The target is a bacterial pyridoxamine 5'-phosphate oxidase.

Target sequence: MGEPRITSGPWDSEAIMDFLESTHIPMRLASNGASGPLVQSLWFLVEGGNLWCATQETSLLAQRITRDARVGFEIAGDHPPYRGVRGTGIATILPEDARRVLPTLIERYQGAERTHLSEWLLSRLEREVAIRIAPSTFTSWDYSGRMRS

Starting minibinder: MKESKRDKKIKRYNILAYIESQIGDDGAIDKEDIEELFKYAEESDDPEYRAQLESMLEAALDDQ

Predicted structure:
């Protein structure tokens, strides 16, 4: 598997990965099911060139990915500055990686403070699975310069 | 580290988006989870955020 193909937009691979590593906008992940594609918002992190998220092992998302690993994704806010990344990839369900991924996601999105929410999320860990998304293609857009001028 | 009001609102928005997606995915959230999320909502000091959470959770509970 080679590096992801950049299909359009102003950002090269380094800029795309910098954006993905710095943003806290949740990923909109598209997965395939019998009724057609479904899009869900998920916390994500970047590691080893892959996007990682987590879900409950019993979720329909996990079932859809197991049946069809092809996914689409978008990370973009709905407020200025308008910029973002979208792409396609191959998703893999990795149960053992949840012990690493879920706590990292909680810290990334909530910070290191122990809260009722973080404790509740961690109480679900034994039923959590990690999702590793290996990107195939990227598109970016960045209108922040035009909005400032 | 000091958390600003803006940082709290962004964090809450991101949490809300996550919870919304879980409620809509059968098998991701059960009735006991919804009850725990009501407790989380009761702890919030942001009335608008609490109202948004409670509205989603009430709808999800009615579907159970």
């Amino acid at each position: 598997m080679g590096e992801p193909r950049i299909t359009s937009g102003p950002w090269d691979s380094e800029a795309i990965m910098d954006f993905l590593e710095s943003t806290h906008i949740p990923m909109r992940l598209a997965s395939n099911g019998a009724s057609g594609p479904l899009v869900q918002s998920l916390w994500f992190l970047v590691e080893g060139g892959n996007l990682w998220c987590a879900t409950q092992e019993t979720s329909l998302l996990a079932q859809r990915i197991t049946r069809d690993a092809r996914v689409g994704f978008e990370i973009a806010g709905d407020h200025p500055p308008y910029r973002g990344v979208r792409g396609t990839g191959i998703a893999t369900i990795l149960p053992e990686d949840a012990r690493r991924v879920l706590p990292t996601l909680i810290e990334r999105y909530q910070g290191a403070e122990r809260t009722h929410l973080s404790e509740w999320l961690l109480s679900r860990l034994e039923r959590e699975v990690a999702i590793r998304i290996a990107p195939s293609t990227f598109t970016s857009w960045d209108y922040s310069g035009r909005m400032r001028s | 580290m000091k958390e600003s009001k803006r940082d709290k609102k962004i964090k809450r928005y991101n949490i809300l988006a996550y919870i919304e997606s879980q409620i809509g995915d059968d098998g991701a959230i059960d009735k006991e989870d919804i009850e725990e999320l009501f407790k989380y909502a009761e702890e919030s000091d942001d009335p608008e955020y609490r109202a948004q959470l409670e509205s989603m959770l009430e709808a999800a509970l009615d579907d159970q």

All complexes here are modelled, and the binding outcomes are predictions drawn from them, not measurements.

## Mutant 1

What happens with D30->L/L37->R, in the binder's loop and helix 2?

Result: A large predicted loss. Binder D30 has no steady partner, but L37 rests against target W120, and the mutant cannot be placed reliably. A charge may suit that aromatic surface poorly, though either change could be responsible.

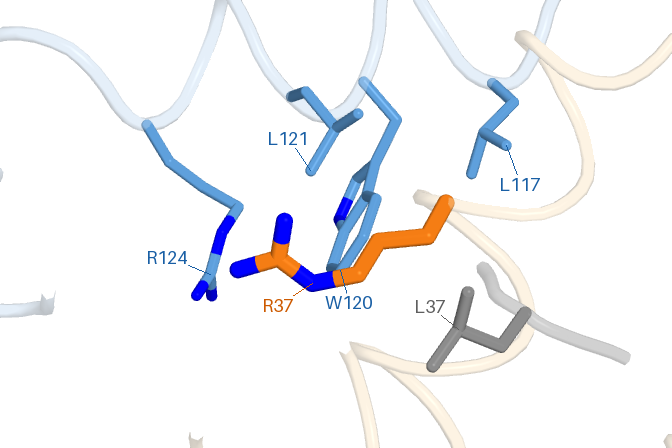
L37->R overlaid on the baseline pose, with the old side chain gray, the new one orange and target L117, W120, L121 and R124 blue. The close-ups each come from a single predicted structure, whose polar contacts are dashed; the text counts only contacts that most of the models share.

## Mutant 2

How does the binder fare with A17->G/K39->L, in helices 1 and 2?

Result: The predicted loss is large, and no dependable pose emerges. In the baseline, A17 only grazes target P26 and S41, and K39 grazes target H116. Such light contacts explain little, although glycine may destabilize the helix.

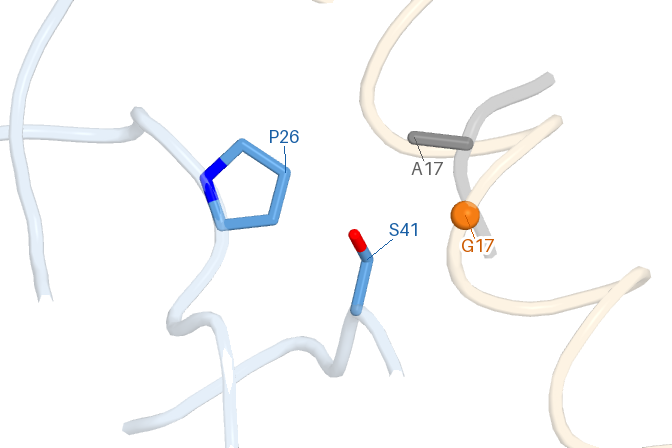
A17->G beside target P26 and S41.

## Mutant 3

What about E36->N/L37->M, neighbours in binder helix 2?

Result: A large predicted loss follows. Both original side chains lie against target W120, and the mutant's placement is uncertain. Methionine is still hydrophobic, so shape may matter at position 37, but the lost glutamate could equally be the cause.

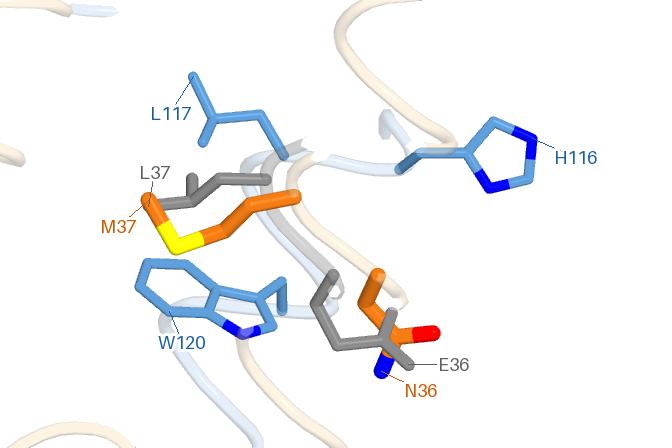
E36->N/L37->M with target H116, L117 and W120.

## Mutant 4

What does G27->I do in the binder's loop?

Result: It brings a predicted gain and becomes the baseline. Glycine offers only a backbone hydrogen bond to target T58, whereas isoleucine nestles against target T58 and L60. That added nonpolar contact probably helps. Elsewhere, binder I19 meets target L117, while binder A28 loses its backbone hydrogen bond to target R124.

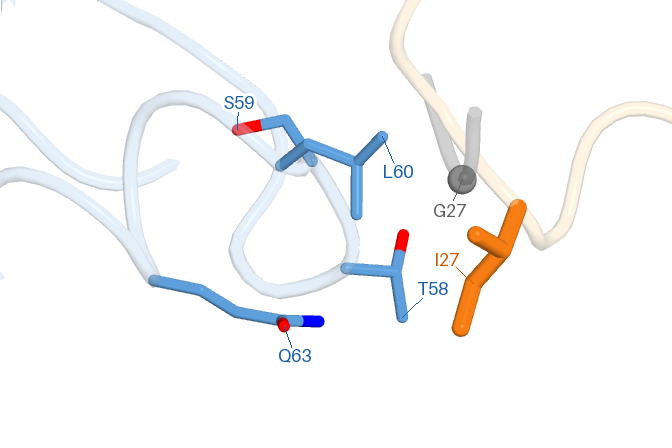
G27->I near target T58, S59 and L60.

## Mutant 5

Where does Q22->D/D26->G, in binder helix 1 and the loop, lead?

Result: To a large predicted loss, with no trustworthy pose. Q22 hardly engages the target, but D26 hydrogen-bonds to target T58 and forms a salt bridge with target R124. Glycine removes the side chain behind both, a plausible cause that this pair cannot isolate.

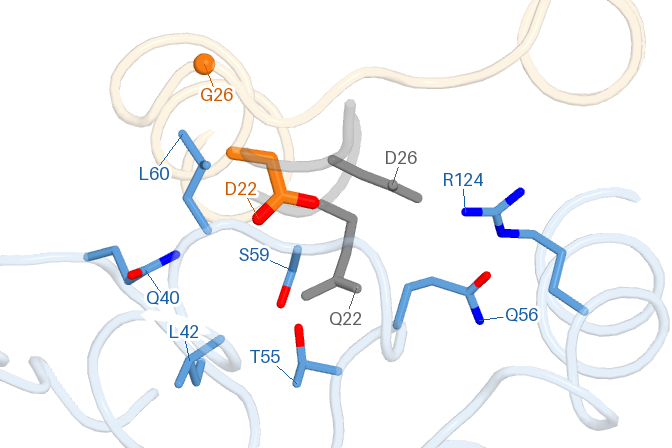
Q22->D/D26->G overlaid on the baseline pose, near target L42, Q56 and R124.

## Mutant 6

What is the effect of D25->Y, at the end of binder helix 1?

Result: The model gives a large predicted loss. The aspartate hydrogen-bonds to the backbone of target L60 and L61 and pairs with target R64. With tyrosine the binder finds no convincing position, suggesting that this site needs a compact, negatively charged group.

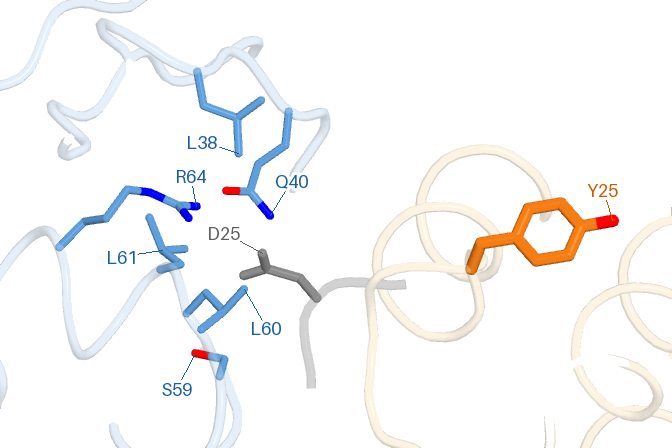
D25->Y overlaid on the baseline pose, with target Q40, L60, L61 and R64.

## Mutant 7

How does D7->E/S21->G, within binder helix 1, compare?

Result: It shows a large predicted loss. Position 7 makes no lasting contact either way. Binder S21 hydrogen-bonds to target Q40 and the backbone of target S41, both of which glycine merely brushes. Those missing bonds, or a looser helix, seem the likelier cause, though neither change is tested alone.

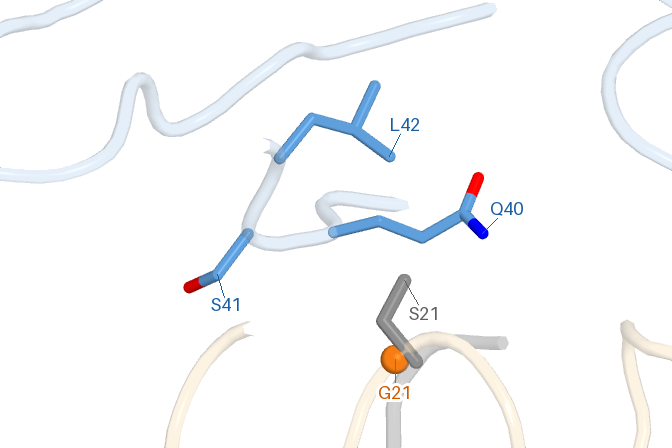
S21->G facing target Q40, S41 and L42.

## Mutant 8

And S21->N, at the same binder position?

Result: A predicted gain, so the change joins I27 in the baseline. Asparagine gives up the bond to target S41, but keeps one to target Q40 and also presses against that residue. A longer polar side chain apparently fits better here. Meanwhile, target R124 gains a hydrogen bond with binder Q22 and loses its salt bridge with binder D33.

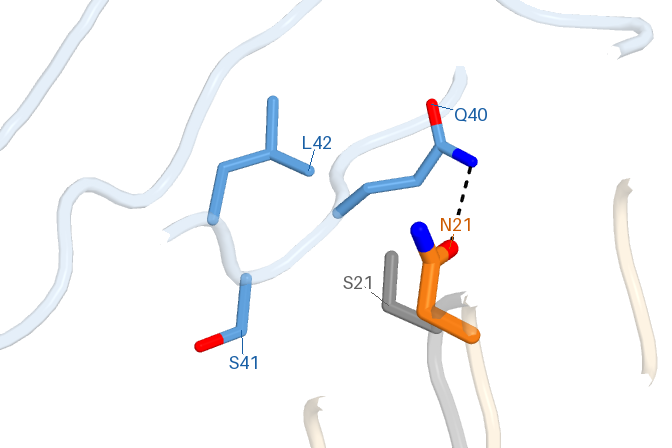
S21->N facing target Q40, S41 and L42.

## Mutant 9

What comes of I27->L, which swaps isomers in the binder's loop?

Result: This is a predicted loss, and isoleucine stays. Leucine retains contact with target L60 and a backbone hydrogen bond to target T58, but no longer packs against T58. Isoleucine branches closer to the backbone, which may let it cover both residues.

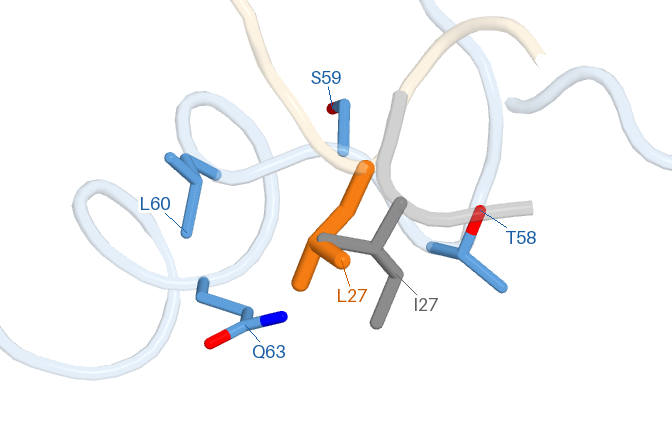
I27->L beside target T58, S59 and L60.

## Mutant 10

What if the binder takes I10->R/D26->G, in helix 1 and the loop?

Result: There is a large predicted loss. Position 10 loses its contact with target H79. Glycine at 26 forfeits packing with target Q56, a hydrogen bond to target T58 and the salt bridge to target R124. Binder D25 and I27 also lose bonds to the target backbone, hinting that the surrounding loop loosens.

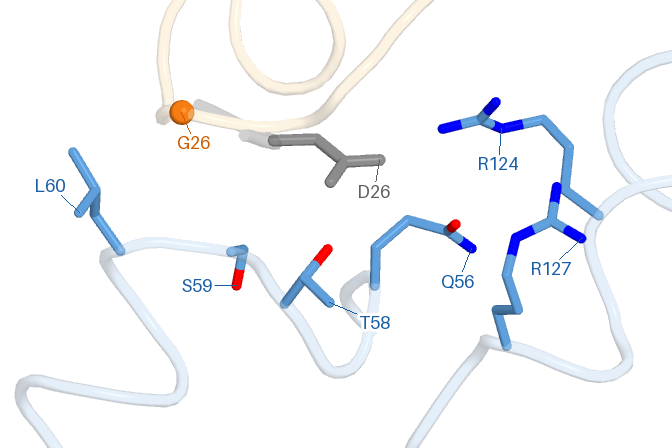
D26->G among target Q56, T58, L60 and R124.

## Mutant 11

How does binder helix 2 respond to L37->Y alone?

Result: With a large predicted loss. Leucine sits against target W120, while the tyrosine mutant has no reliable pose. Together with the earlier pairs carrying arginine and methionine, this suggests a space suited to leucine's size and shape.

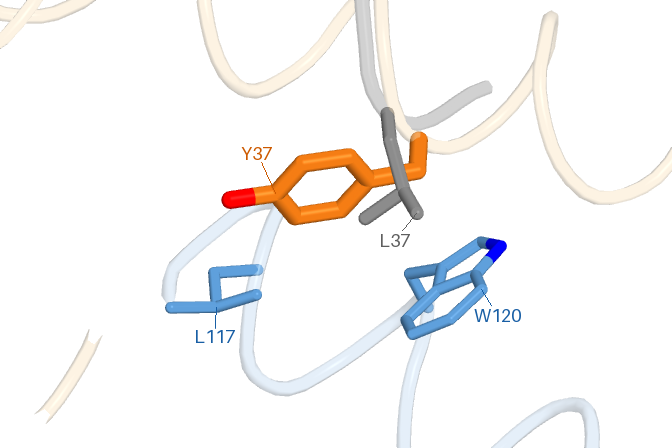
L37->Y next to target L117 and W120.

## Mutant 12

What follows from D25->N, which turns an acid into an amide in binder helix 1?

Result: A large predicted loss. Asparagine only skims the surface, losing the hydrogen bonds to target Q40, L60 and L61 and the salt bridge to target R64. Since the side chains are nearly the same size, the charged carboxylate is probably what counts.

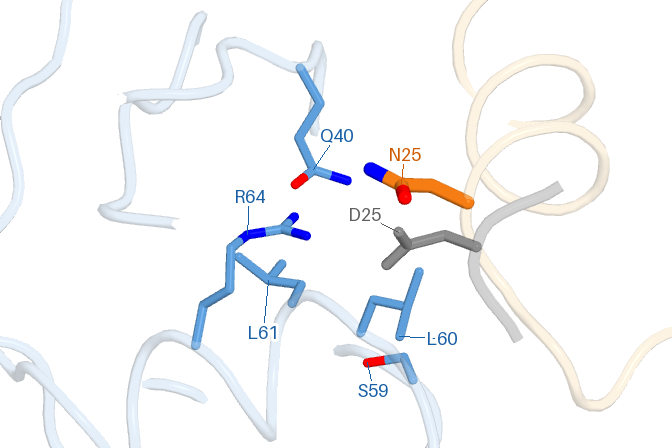
D25->N with target Q40, L60, L61 and R64.

## Mutant 13

How about a hydrophobic residue there, with D25->L?

Result: Again the predicted loss is large, and the binder's position is unresolved. Leucine's side chain can neither hydrogen-bond to the target backbone nor pair with target R64. Aromatic, amide and aliphatic replacements all point to a need for the acid.

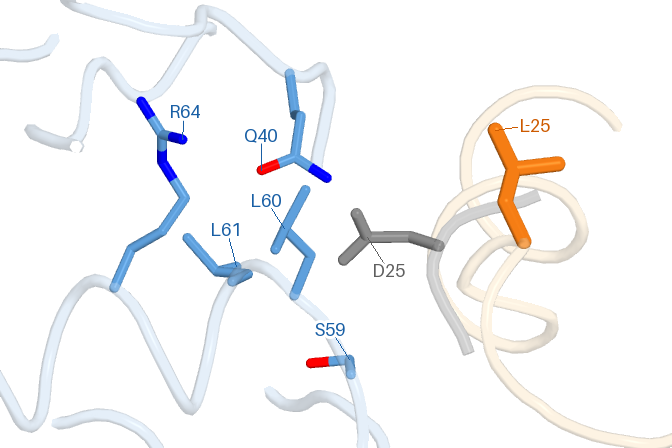
D25->L with target Q40, L60, L61 and R64.

## Mutant 14

What does D33->Y bring to binder helix 2?

Result: It produces a large predicted loss. The aspartate both touches and hydrogen-bonds to target W120, and the mutant yields no credible complex. A bulky ring may crowd the tryptophan while removing its polar partner.

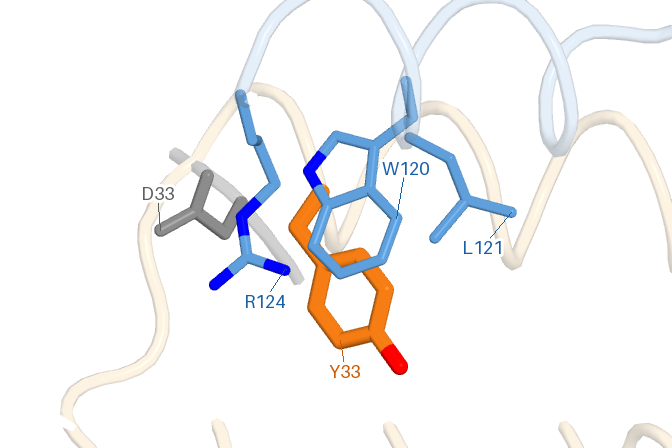
D33->Y overlaid on the baseline pose, by target W120, L121 and R124.

## Mutant 15

Which way does I15->Y, in binder helix 1, go?

Result: Toward a large predicted loss, without a dependable pose. Isoleucine makes only faint contact with target W43, Q110 and L117, so lost contacts hardly explain it. Tyrosine may be too large for the space between them.

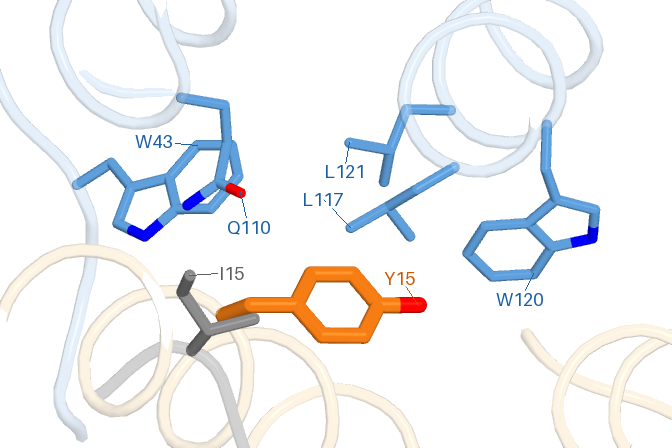
I15->Y among target W43, Q110 and L117.

## Mutant 16

What should we expect from I10->R/N14->A, both in binder helix 1?

Result: The pair gives a predicted gain and enters the baseline. Arginine again gives up target H79. Alanine keeps asparagine's contact with target P26, and adds packing against target Y109 and a backbone hydrogen bond to target W43. Binder K11 and Y13 gain hydrogen bonds to target Q110 and R28, respectively.

Small, helix-favoring alanine may seat the helix better, though neither change is isolated. Since R10 is tolerated here, D26->G looks the likelier cause of the loss in mutant 10.

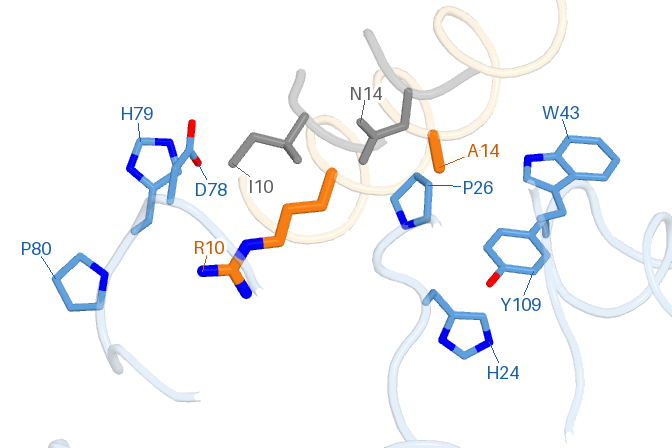
I10->R/N14->A near target P26, W43, H79 and Y109.

## Mutant 17

How does Y18->R/I19->V, further along binder helix 1, turn out?

Result: As a large predicted loss. Valine preserves the contact with target L117. Arginine stays against target W43 and forms a salt bridge with target E128, but lacks tyrosine's contact with target L42. Binder K11 and Q22 also disengage from target Q110 and L121, respectively.

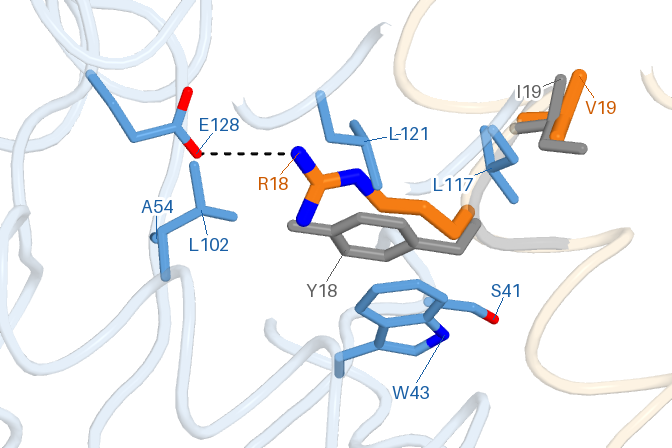
Y18->R/I19->V with target W43, L117, L121 and E128.

## Mutant 18

What does Y18->R do by itself?

Result: The predicted loss is still large, so it does not require the valine. Arginine pairs with target E128 and hydrogen-bonds to the backbone of target A54, yet the same contacts with target L42, Q110 and L121 disappear. New polar bonds apparently cannot replace an aromatic ring in this largely hydrophobic site.

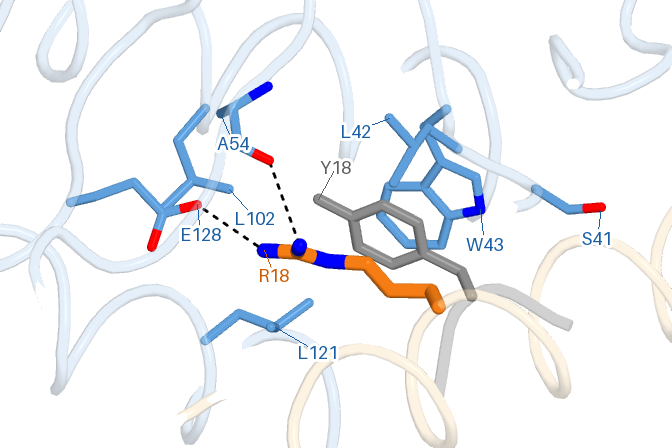
Y18->R with target L42, W43, A54 and E128.

## What the predictions favor

The best design is mutant 16, which carries I10->R/N14->A/S21->N/G27->I and shows a large predicted gain over the start.

Final sequence: MKESKRDKKRKRYAILAYIENQIGDDIAIDKEDIEELFKYAEESDDPEYRAQLESMLEAALDDQ

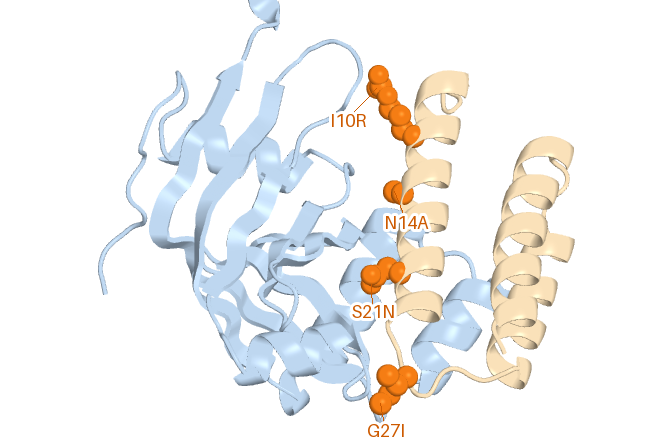
The final complex, with the target pale blue, the binder pale orange and the side chains that differ from the start as orange spheres.

Along binder helix 1, the predictions favor tyrosine at 18 against target L42 and W43, and asparagine at 21 to bond with target Q40. Alanine at 14 appears to suit target P26 and Y109, though it is tested only alongside R10.

Where that helix meets the loop, they favor aspartate at 25 for target R64 and the backbone of target L60 and L61. Another aspartate at 26 probably serves target T58 and R124, and isoleucine at 27 covers target T58 and L60. In helix 2, the small polar D33 and the hydrophobic L37 are preferred around target W120.

The predictions argue against removing the charge at binder position 25, putting arginine at 18, or fitting tyrosine into 15, 33 or 37. New glycines at 17, 21 and 26 also look risky, although each comes with a second change.